The target is a GNAT family N-acetyltransferase from Flavobacterium.

Target sequence: MNMNKIDLVTIVPFSQEYKTAIKTLNEEWLQLHFKIEAEDERVLSDPKKHIIDQGGHIYYAFLENQIVGTVSLIKVNDNAYELSKMAVSSKYQGYGIGKKLLEHVIKEAQAIKIDKLLLYSNRKLKSALHLYYQHGFIEVPLGATNYERADIKMERNMK

Starting binder sequence: NLVEEIREEMIEELLKYIKKNGADDKGIKKAGKQVRKEFKKKYKNAPEEVKELVEELLEDIVEEFLVFGPFFN

Predicted structure:
Amino acid sequence: MNMNKIDLVTIVPFSQEYKTAIKTLNEEWLQLHFKIEAEDERVLSDPKKHIIDQGGHIYYAFLENQIVGTVSLIKVNDNAYELSKMAVSSKYQGYGIGKKLLEHVIKEAQAIKIDKLLLYSNRKLKSALHLYYQHGFIEVPLGATNYERADIKMERNMK
Amino acid sequence: NLVEEIREEMIEELLKYIKKNGADDKGIKKAGKQVRKEFKKKYKNAPEEVKELVEELLEDIVEEFLVFGPFFN
């Protein structure tokens, strides 16, 4: 690949020093594509409380001494986590950061032996859904959701 | 650095059109066509290697916006 900057991207776990980055990045993404919903405000206002302290994980992508992307694993139960709060800075699109974050979070879920990885999406996002299918996600019944914007649920078997 | 300069300009122009067209797949694909037309005109007299780079870079960036730009949650 002729994109040498992707080799300079590092992915690191959450630290309190960067606790606001997940909010900033996700709000930029939401303002571009959707609306900020009450559940977004709840989770993003205190990600340590609502993600880390609940047994989840937050990962950041760094480039040029900046956090340029993020993705989270939110604990659903002892055997299932939700892939959530993925965002890449608009300025840094085209460097492969989103793919690197997705691959990283799937690898992390495999390493901690999660049984299922869930996600929620919207059927309008056909290219994103295609990528999820390519990574082993399949559509499942939607059920209850905390987000009005969600109209499809997908699962990946991690075993 | 020429690659990085072209990329930054492409991303800036794509974002302008995406904000105007909408951020769903249809709006992003339309933005890609609009930027392709502008950049083909801008680089019409460039060496063939540069024209190929411009086209490849645009395809990669549009794919990233289609897949990762509208990420959910």
């Amino acid at each position: 690949m002729n994109m040498n900057k992707i080799d300079l991207v590092t992915i690191v776990p959450f630290s309190q020093e960067y606790k606001t980055a997940i909010k900033t990045l996700n709000e930029e993404w939401l303002q571009l594509h959707f609306k900020i919903e009450a559940e977004d405000e709840r989770v993003l206002s205190d990600p340590k409380k609502h993600i880390i302290d609940q047994g989840g994980h937050i990962y950041y992508a760094f480039l040029e001494n900046q956090i340029v992307g993020t993705v989270s694993l939110i604990k659903v139960n002892d055997n299932a986590y939700e892939l959530s709060k993925m965002a890449v800075s608009s300025k840094y699109q085209g460097y492969g950061i989103g793919k690197k974050l997705l691959e990283h979070v799937i690898k992390e879920a495999q390493a901690i032996k999660i049984d299922k990885l869930l996600l929620y999406s919207n059927r309008k996002l056909k290219s994103a859904l295609h990528l999820y299918y390519q990574h082993g996600f399949i559509e499942v019944p939607l059920g209850a959701t905390n987000y009005e914007r969600a109209d499809i649920k997908m699962e990946r078997n991690m075993k | 650095n020429l690659v990085e300069e072209i990329r930054e300009e492409m991303i800036e122009e794509l974002l302008k059109y995406i904000k105007k067209n909408g951020a769903d797949d249809k709006g992003i694909k339309k933005a890609g066509k609009q930027v392709r037309k502008e950049f083909k005109k801008k680089y019409k007299n460039a060496p063939e290697e540069v024209k190929e780079l411009v086209e490849e870079l645009l395809e990669d960036i549009v794919e990233e916006f289609l897949v990762f730009g509208p990420f959910f949650n």

All structures and binding effects here are computed predictions; nothing has been measured.

## Round 1: D60N, P70S, F71Y

The binder's D60 grazes the target's M1, while P70 rests against the target's H33 and L125, and F71 against its M86 and Y132. Do D60N, P70S and F71Y make a better or a worse binder?

Result: Neither; predicted binding stays comparable.

N60 has no lasting contact, S70 keeps only L125, and Y71 moves to the target's F34 and R149, hydrogen-bonding to the arginine. Gains and losses may cancel. The starting design stays.

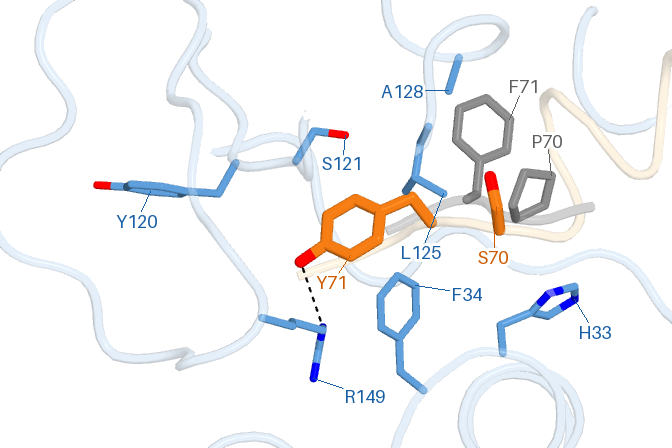
F71Y and P70S near the target's H33, F34, L125 and R149, with old side chains gray, new ones orange and target residues blue. The close-ups each come from a single predicted structure, whose polar contacts are dashed; a bond that most other predictions lack is treated as absent in the text.

## Round 2: R7W, E64L, F71H

The binder's R7 lies against the target's Y95, E64 hydrogen-bonds to the backbone of the target's G94 and G96, and F71 meets its M86 and Y132. Does the R7W, E64L, F71H variant gain or lose affinity?

Result: It loses a great deal of predicted affinity.

No reliable bound structure emerges. Leucine cannot make glutamate's hydrogen bonds, but any of these mutations could be responsible.

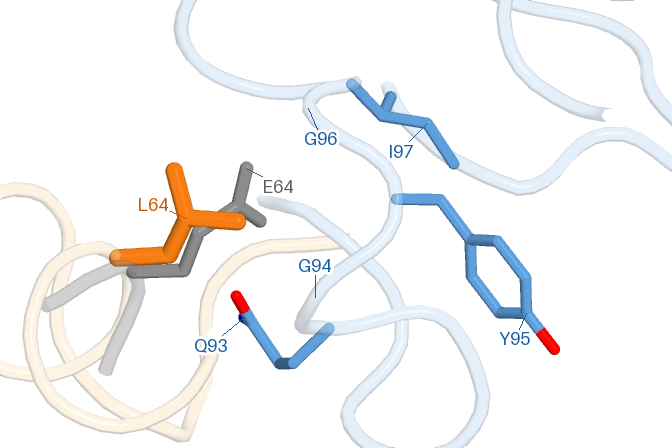
E64L, laid onto the earlier design's pose, beside target residues Q93 to I97.

## Round 3: A23T, E64N, F72I

The binder's A23 touches the target's H33, E64 holds the target's glycine loop, and F72 sits against its F34, Y120, S121 and R149. Do A23T, E64N and F72I hurt binding?

Result: Yes, predicted binding suffers.

The binder's placement becomes uncertain. Losing the charge at 64 may matter, though it is not tested alone here.

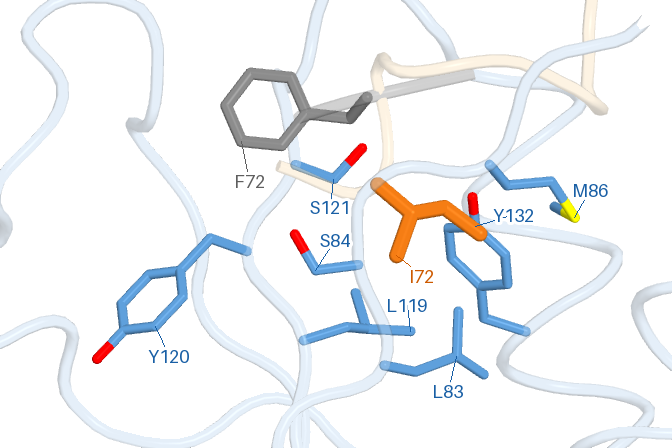
F72I with the target's L83, M86, Y120 and Y132.

## Round 4: D24Y

D24, in a binder loop, has no persistent contact with the target. Would D24Y change how the binder binds?

Result: Yes, it is predicted to bind more strongly.

Y24 settles against the target's F34, N122, K124 and L125. The ring probably covers nonpolar surface that a short, charged aspartate leaves unused. The binder's F72 also shifts toward the target's L83, M86 and Y132. D24Y is carried forward.

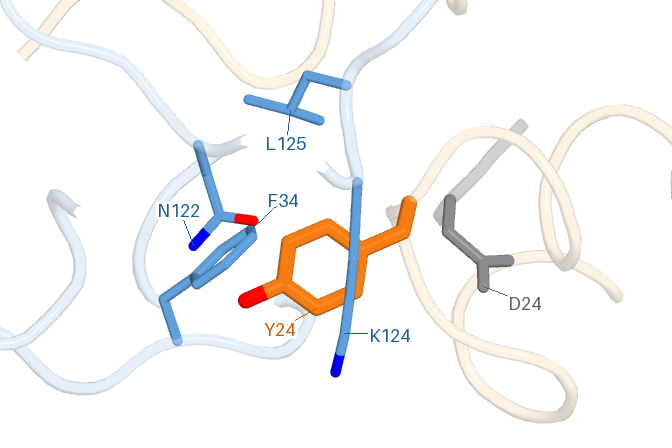
D24Y with the target's F34, N122, K124 and L125.

## Round 5: L66F

L66, on the binder's third helix, only brushes the target's S127 and A128. Is the binder better or worse with L66F?

Result: Much worse, by prediction.

The model finds no convincing way to seat it. A rigid ring may be too bulky here, although such light contacts do not explain so large a loss.

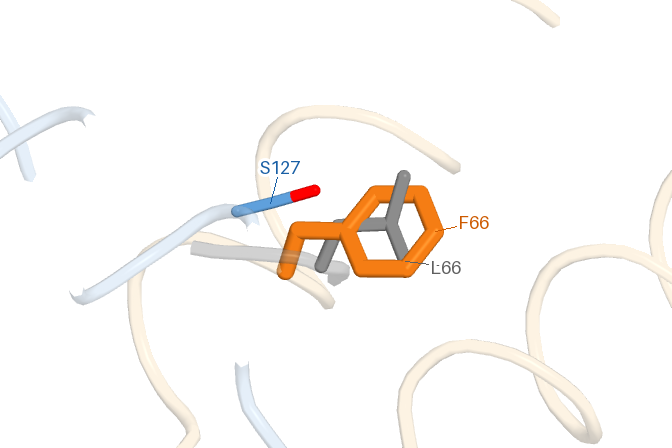
L66F beside the target's S127.

## Round 6: E64L

In the best design so far, E64 nestles against the target's Q93, G94 and G96 and hydrogen-bonds to the backbone from G94 to G96. Does E64L alone gain or lose affinity?

Result: Predicted affinity falls sharply.

No dependable complex forms, and this time the mutation is isolated. Backbone NH groups in glycine-rich loops often cradle a negative charge, so leucine likely buries them without a partner.

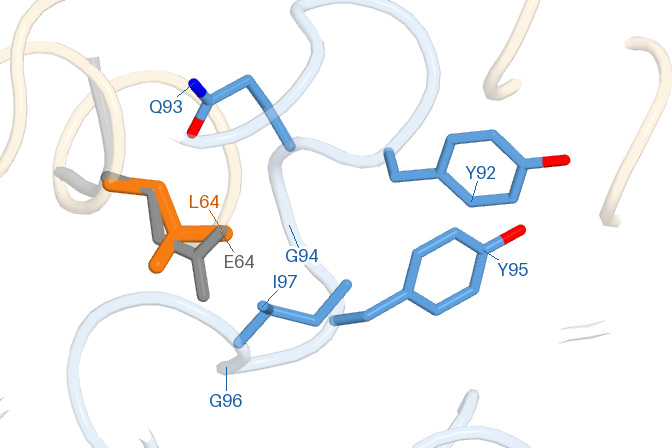
E64L, overlaid on the earlier design's pose, with target residues Y92 to I97.

## Round 7: E4S, K19R, N21S

On the binder's first helix, E4 hydrogen-bonds to the target's Y95, K19 skims the target's L32, and N21 has no regular partner. Would E4S, K19R and N21S harm binding?

Result: Yes, modelled binding weakens.

R19 leans on L32, but neither serine engages the target, and the binder's F72 leaves the target's L83, M86 and Y132. That shift or the lost hydrogen bond could account for the drop.

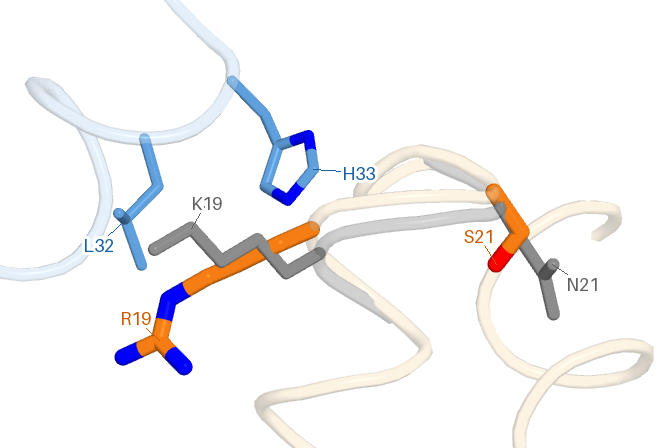
K19R and N21S near the target's L32 and H33.

## Round 8: E64N, G69Y, N73Q

The binder's E64 grips the target's glycine loop, and G69 lightly touches the target's W29 and Q93. The terminal N73 hydrogen-bonds to the target's S84, K85 and R149 and lies against its Y120 and Y147. Would E64N, G69Y and N73Q alter binding?

Result: Yes, it is expected to be far weaker.

The bound arrangement is unresolved. Removing the charge at 64 and crowding a glycine position are both plausible causes.

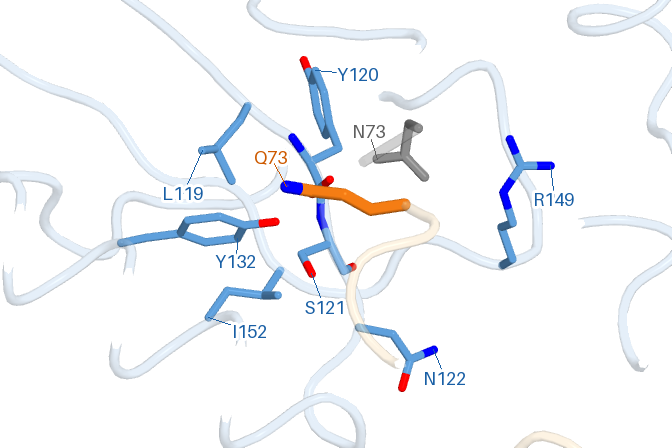
N73Q, laid onto the earlier design's pose, near the target's Y120, N122, Y132 and R149.

## Round 9: L66K

The binder's L66 sits just within reach of the target's S127 and A128. Does L66K give a better or a worse binder?

Result: A worse one, in the prediction.

K66 makes the same faint contacts, so these do not explain the loss. Perhaps a charge is unwelcome where leucine supports the binder's own fold.

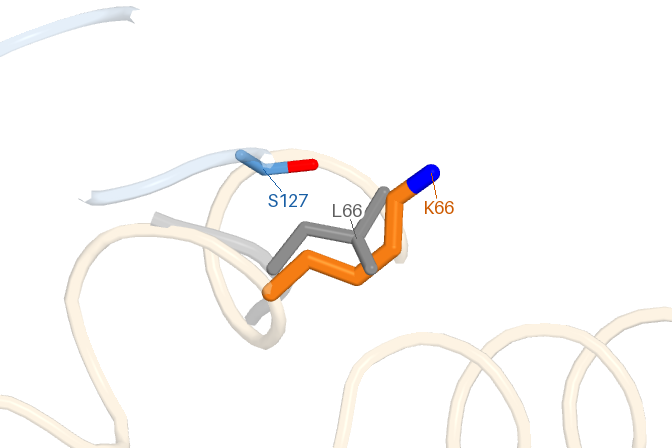
L66K next to the target's S127.

## Round 10: L66M

Does affinity rise or fall when that same L66, at the fringe of the target's S127 and A128, is mutated to methionine?

Result: Neither; predicted affinity is conserved.

M66 touches those residues just as lightly. With phenylalanine and lysine for comparison, this suggests the position suits a nonpolar side chain of about leucine's size. L66 stays.

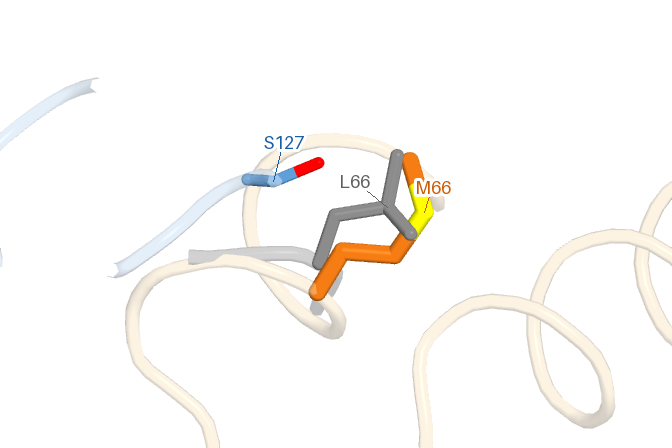
L66M next to the target's S127.

## Round 11: R7T, E56N, F65W

The binder's R7 hydrogen-bonds to the target's Y95 and Q93 backbone, E56 has no stable contact, and F65 fits against the target's W29, S90 and Q93. Do R7T, E56N and F65W hurt binding?

Result: Yes, predicted binding suffers badly.

No trustworthy pose is found. Threonine lacks arginine's reach and tryptophan may overfill the space at 65, but their effects cannot be separated.

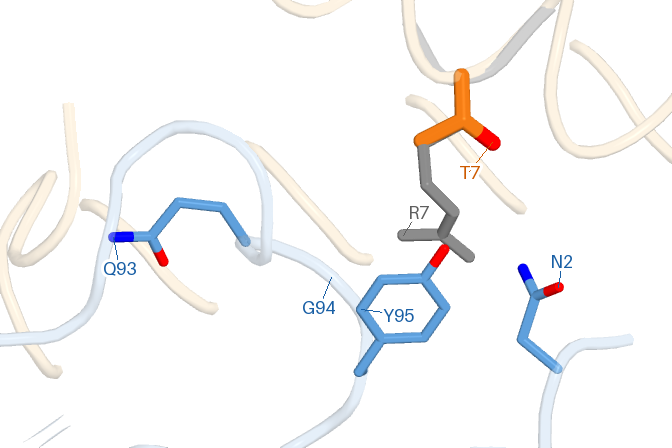
R7T, overlaid on the earlier design's pose, with the target's N2, Q93, G94 and Y95.

## Round 12: N73L

The binder's N73 hydrogen-bonds through its backbone to the target's S84 and K85, and also contacts the target's Y120, Y147 and R149. Would N73L make any difference to binding?

Result: No, essentially none is predicted.

L73 retains only the backbone bond to S84. The other contacts apparently add little, as can happen at a mobile chain end. N73 is kept.

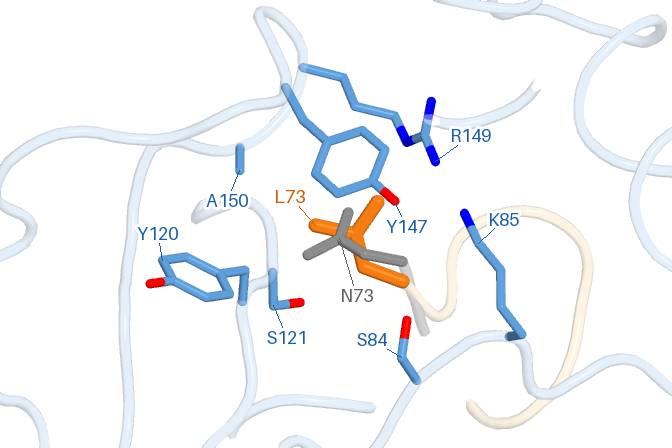
N73L among the target's S84, K85, Y120, Y147 and R149.

## Round 13: P70V

P70, in the binder's tail loop, now rests on the target's W29 and L125. Does P70V make the binder better or worse?

Result: Worse, according to the model.

V70 touches the same residues, but the binder's F72 shifts and Y24 loses the target's N122. Valine may shape the loop less well. Proline does not seem indispensable, since serine was tolerated alongside other mutations in round 1.

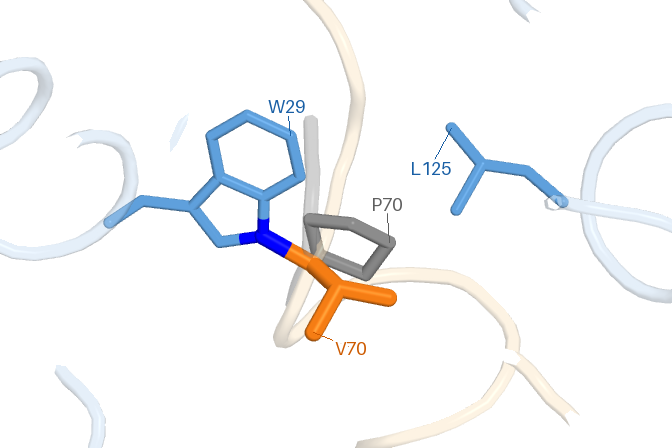
P70V with the target's W29 and L125.

## Round 14: V67F

V67, on the binder's third helix, contacts the target's S127 and L131. Does V67F gain or lose affinity?

Result: It gains predicted affinity.

F67 has the same partners, and its larger ring probably covers this stretch of target helix more fully. The binder's F71 also picks up the target's M86. V67F joins D24Y in the best design so far.

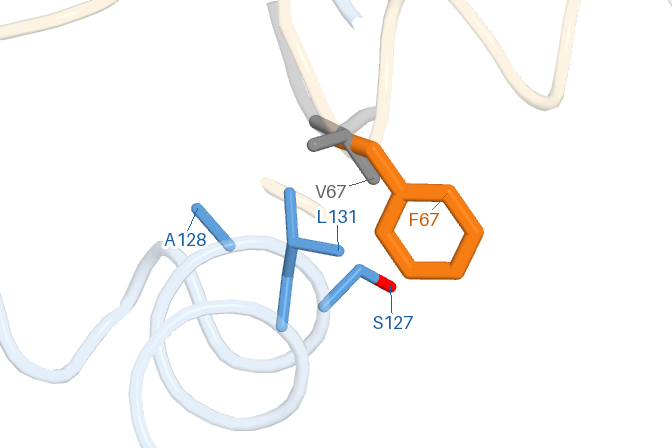
V67F against the target's S127, A128 and L131.

## Round 15: D60N, E64D, F72Q

The binder's D60 grazes the target's G94, and E64 hydrogen-bonds to the backbone of the target's G94, G96 and I97. F72 now lies against the target's S121, N122, L125 and R149. Do D60N, E64D and F72Q cost any binding?

Result: No, they are predicted to help.

N60 closes onto G94, D64 hydrogen-bonds to the backbone from G94 to G96, and Q72 keeps only R149. The binder's I61 gains the target's G94 and R7 gains a bond to its K91 backbone, while E4 loses its K5 and Y95. The shorter acid may draw the helix closer while keeping the charge, but no single mutation can take the credit. All three are carried forward.

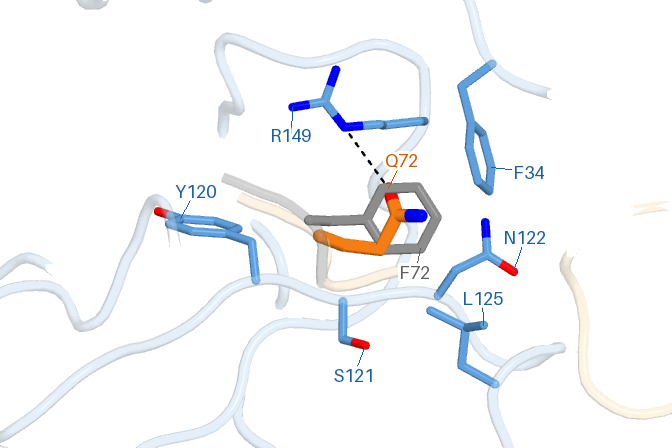
F72Q near the target's S121, N122, L125 and R149.

## Round 16: E8L

E8, on the binder's first helix, makes no consistent target contact. Would the binder bind differently with E8L?

Result: No, computed binding is about the same.

L8 reaches the target's K91, but the binder's I11 loses that residue, so contacts seem to be traded rather than added. E8 stays.

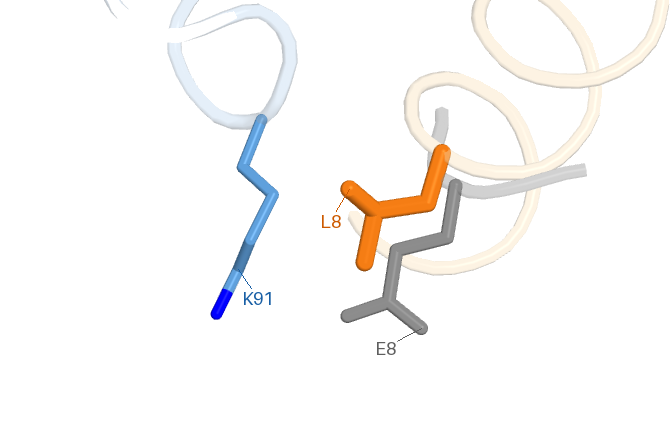
E8L beside the target's K91.

## Round 17: G32A

G32, on the binder's second helix, does not engage the target. Is the binder better or worse with G32A?

Result: Neither; it is predicted to be comparable.

A32 also stays clear of the target. Alanine generally favors helices more than glycine does, but no benefit shows here, and G32 remains.

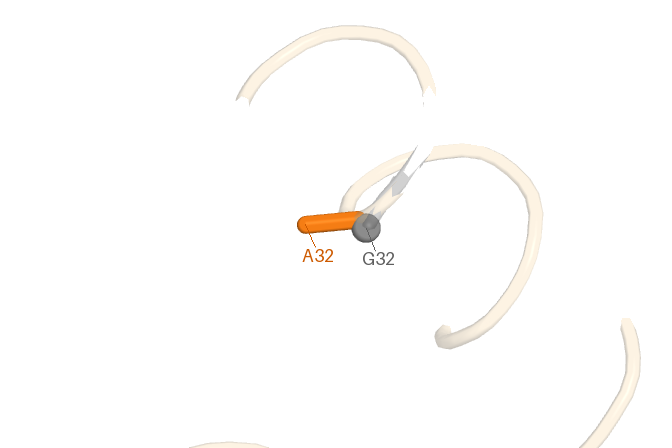
G32A, with no target residue close enough to be drawn.

## Round 18: F67S

The binder's F67 lies across the target's S127 and L131. Does F67S gain or lose affinity?

Result: It loses affinity in the prediction.

S67 only skims the target's S127, A128 and L131. Phenylalanine beats both valine and serine, suggesting that this patch rewards nonpolar bulk. F67 is retained.

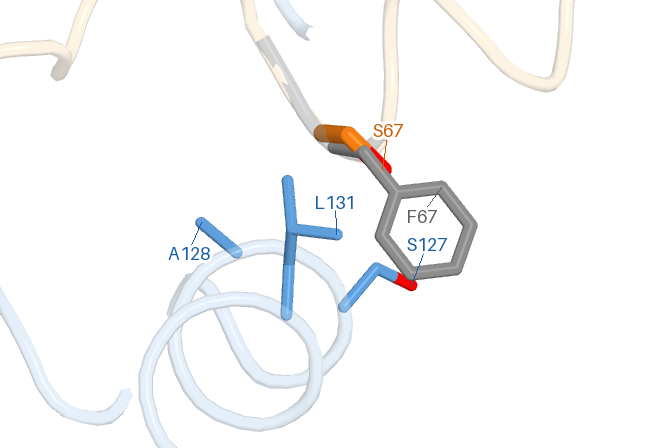
F67S with the target's S127, A128 and L131.

## What this target wants

The best design overall comes from round 15 and carries D24Y, D60N, E64D, V67F and F72Q. It is predicted to bind far better than the starting design, with a confidently modelled interface.

Final binder sequence: NLVEEIREEMIEELLKYIKKNGAYDKGIKKAGKQVRKEFKKKYKNAPEEVKELVEELLENIVEDFLFFGPFQN

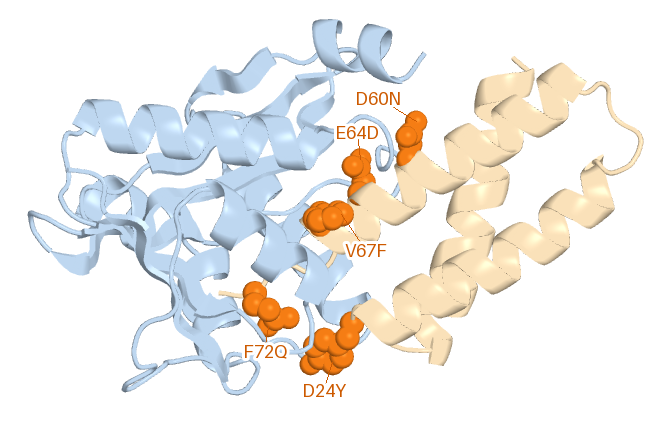
The final complex, with the target pale blue, the binder pale orange and side chains that differ from the start as orange spheres.

The predictions favor an acid at binder position 64, facing the target's G94 to G96 backbone, with aspartate appearing alongside N60 and Q72 in the best design. They also favor aromatic rings at 24, against the target's F34 and L125, and at 67, against its S127 and L131.

Other modelled contacts are less directly tested. The binder's F65 meets the target's W29 and Q93, F68 its L102 and L131, and F71 its M86 and Y132. The binder's R7 and D25 supply hydrogen bonds around the target's Y95 and S127, respectively.

The predictions argue against an uncharged residue at binder position 64, phenylalanine or lysine at 66, serine at 67 and valine at 70. Positions 8, 32 and 73 tolerate the mutations tried, with no predicted gain.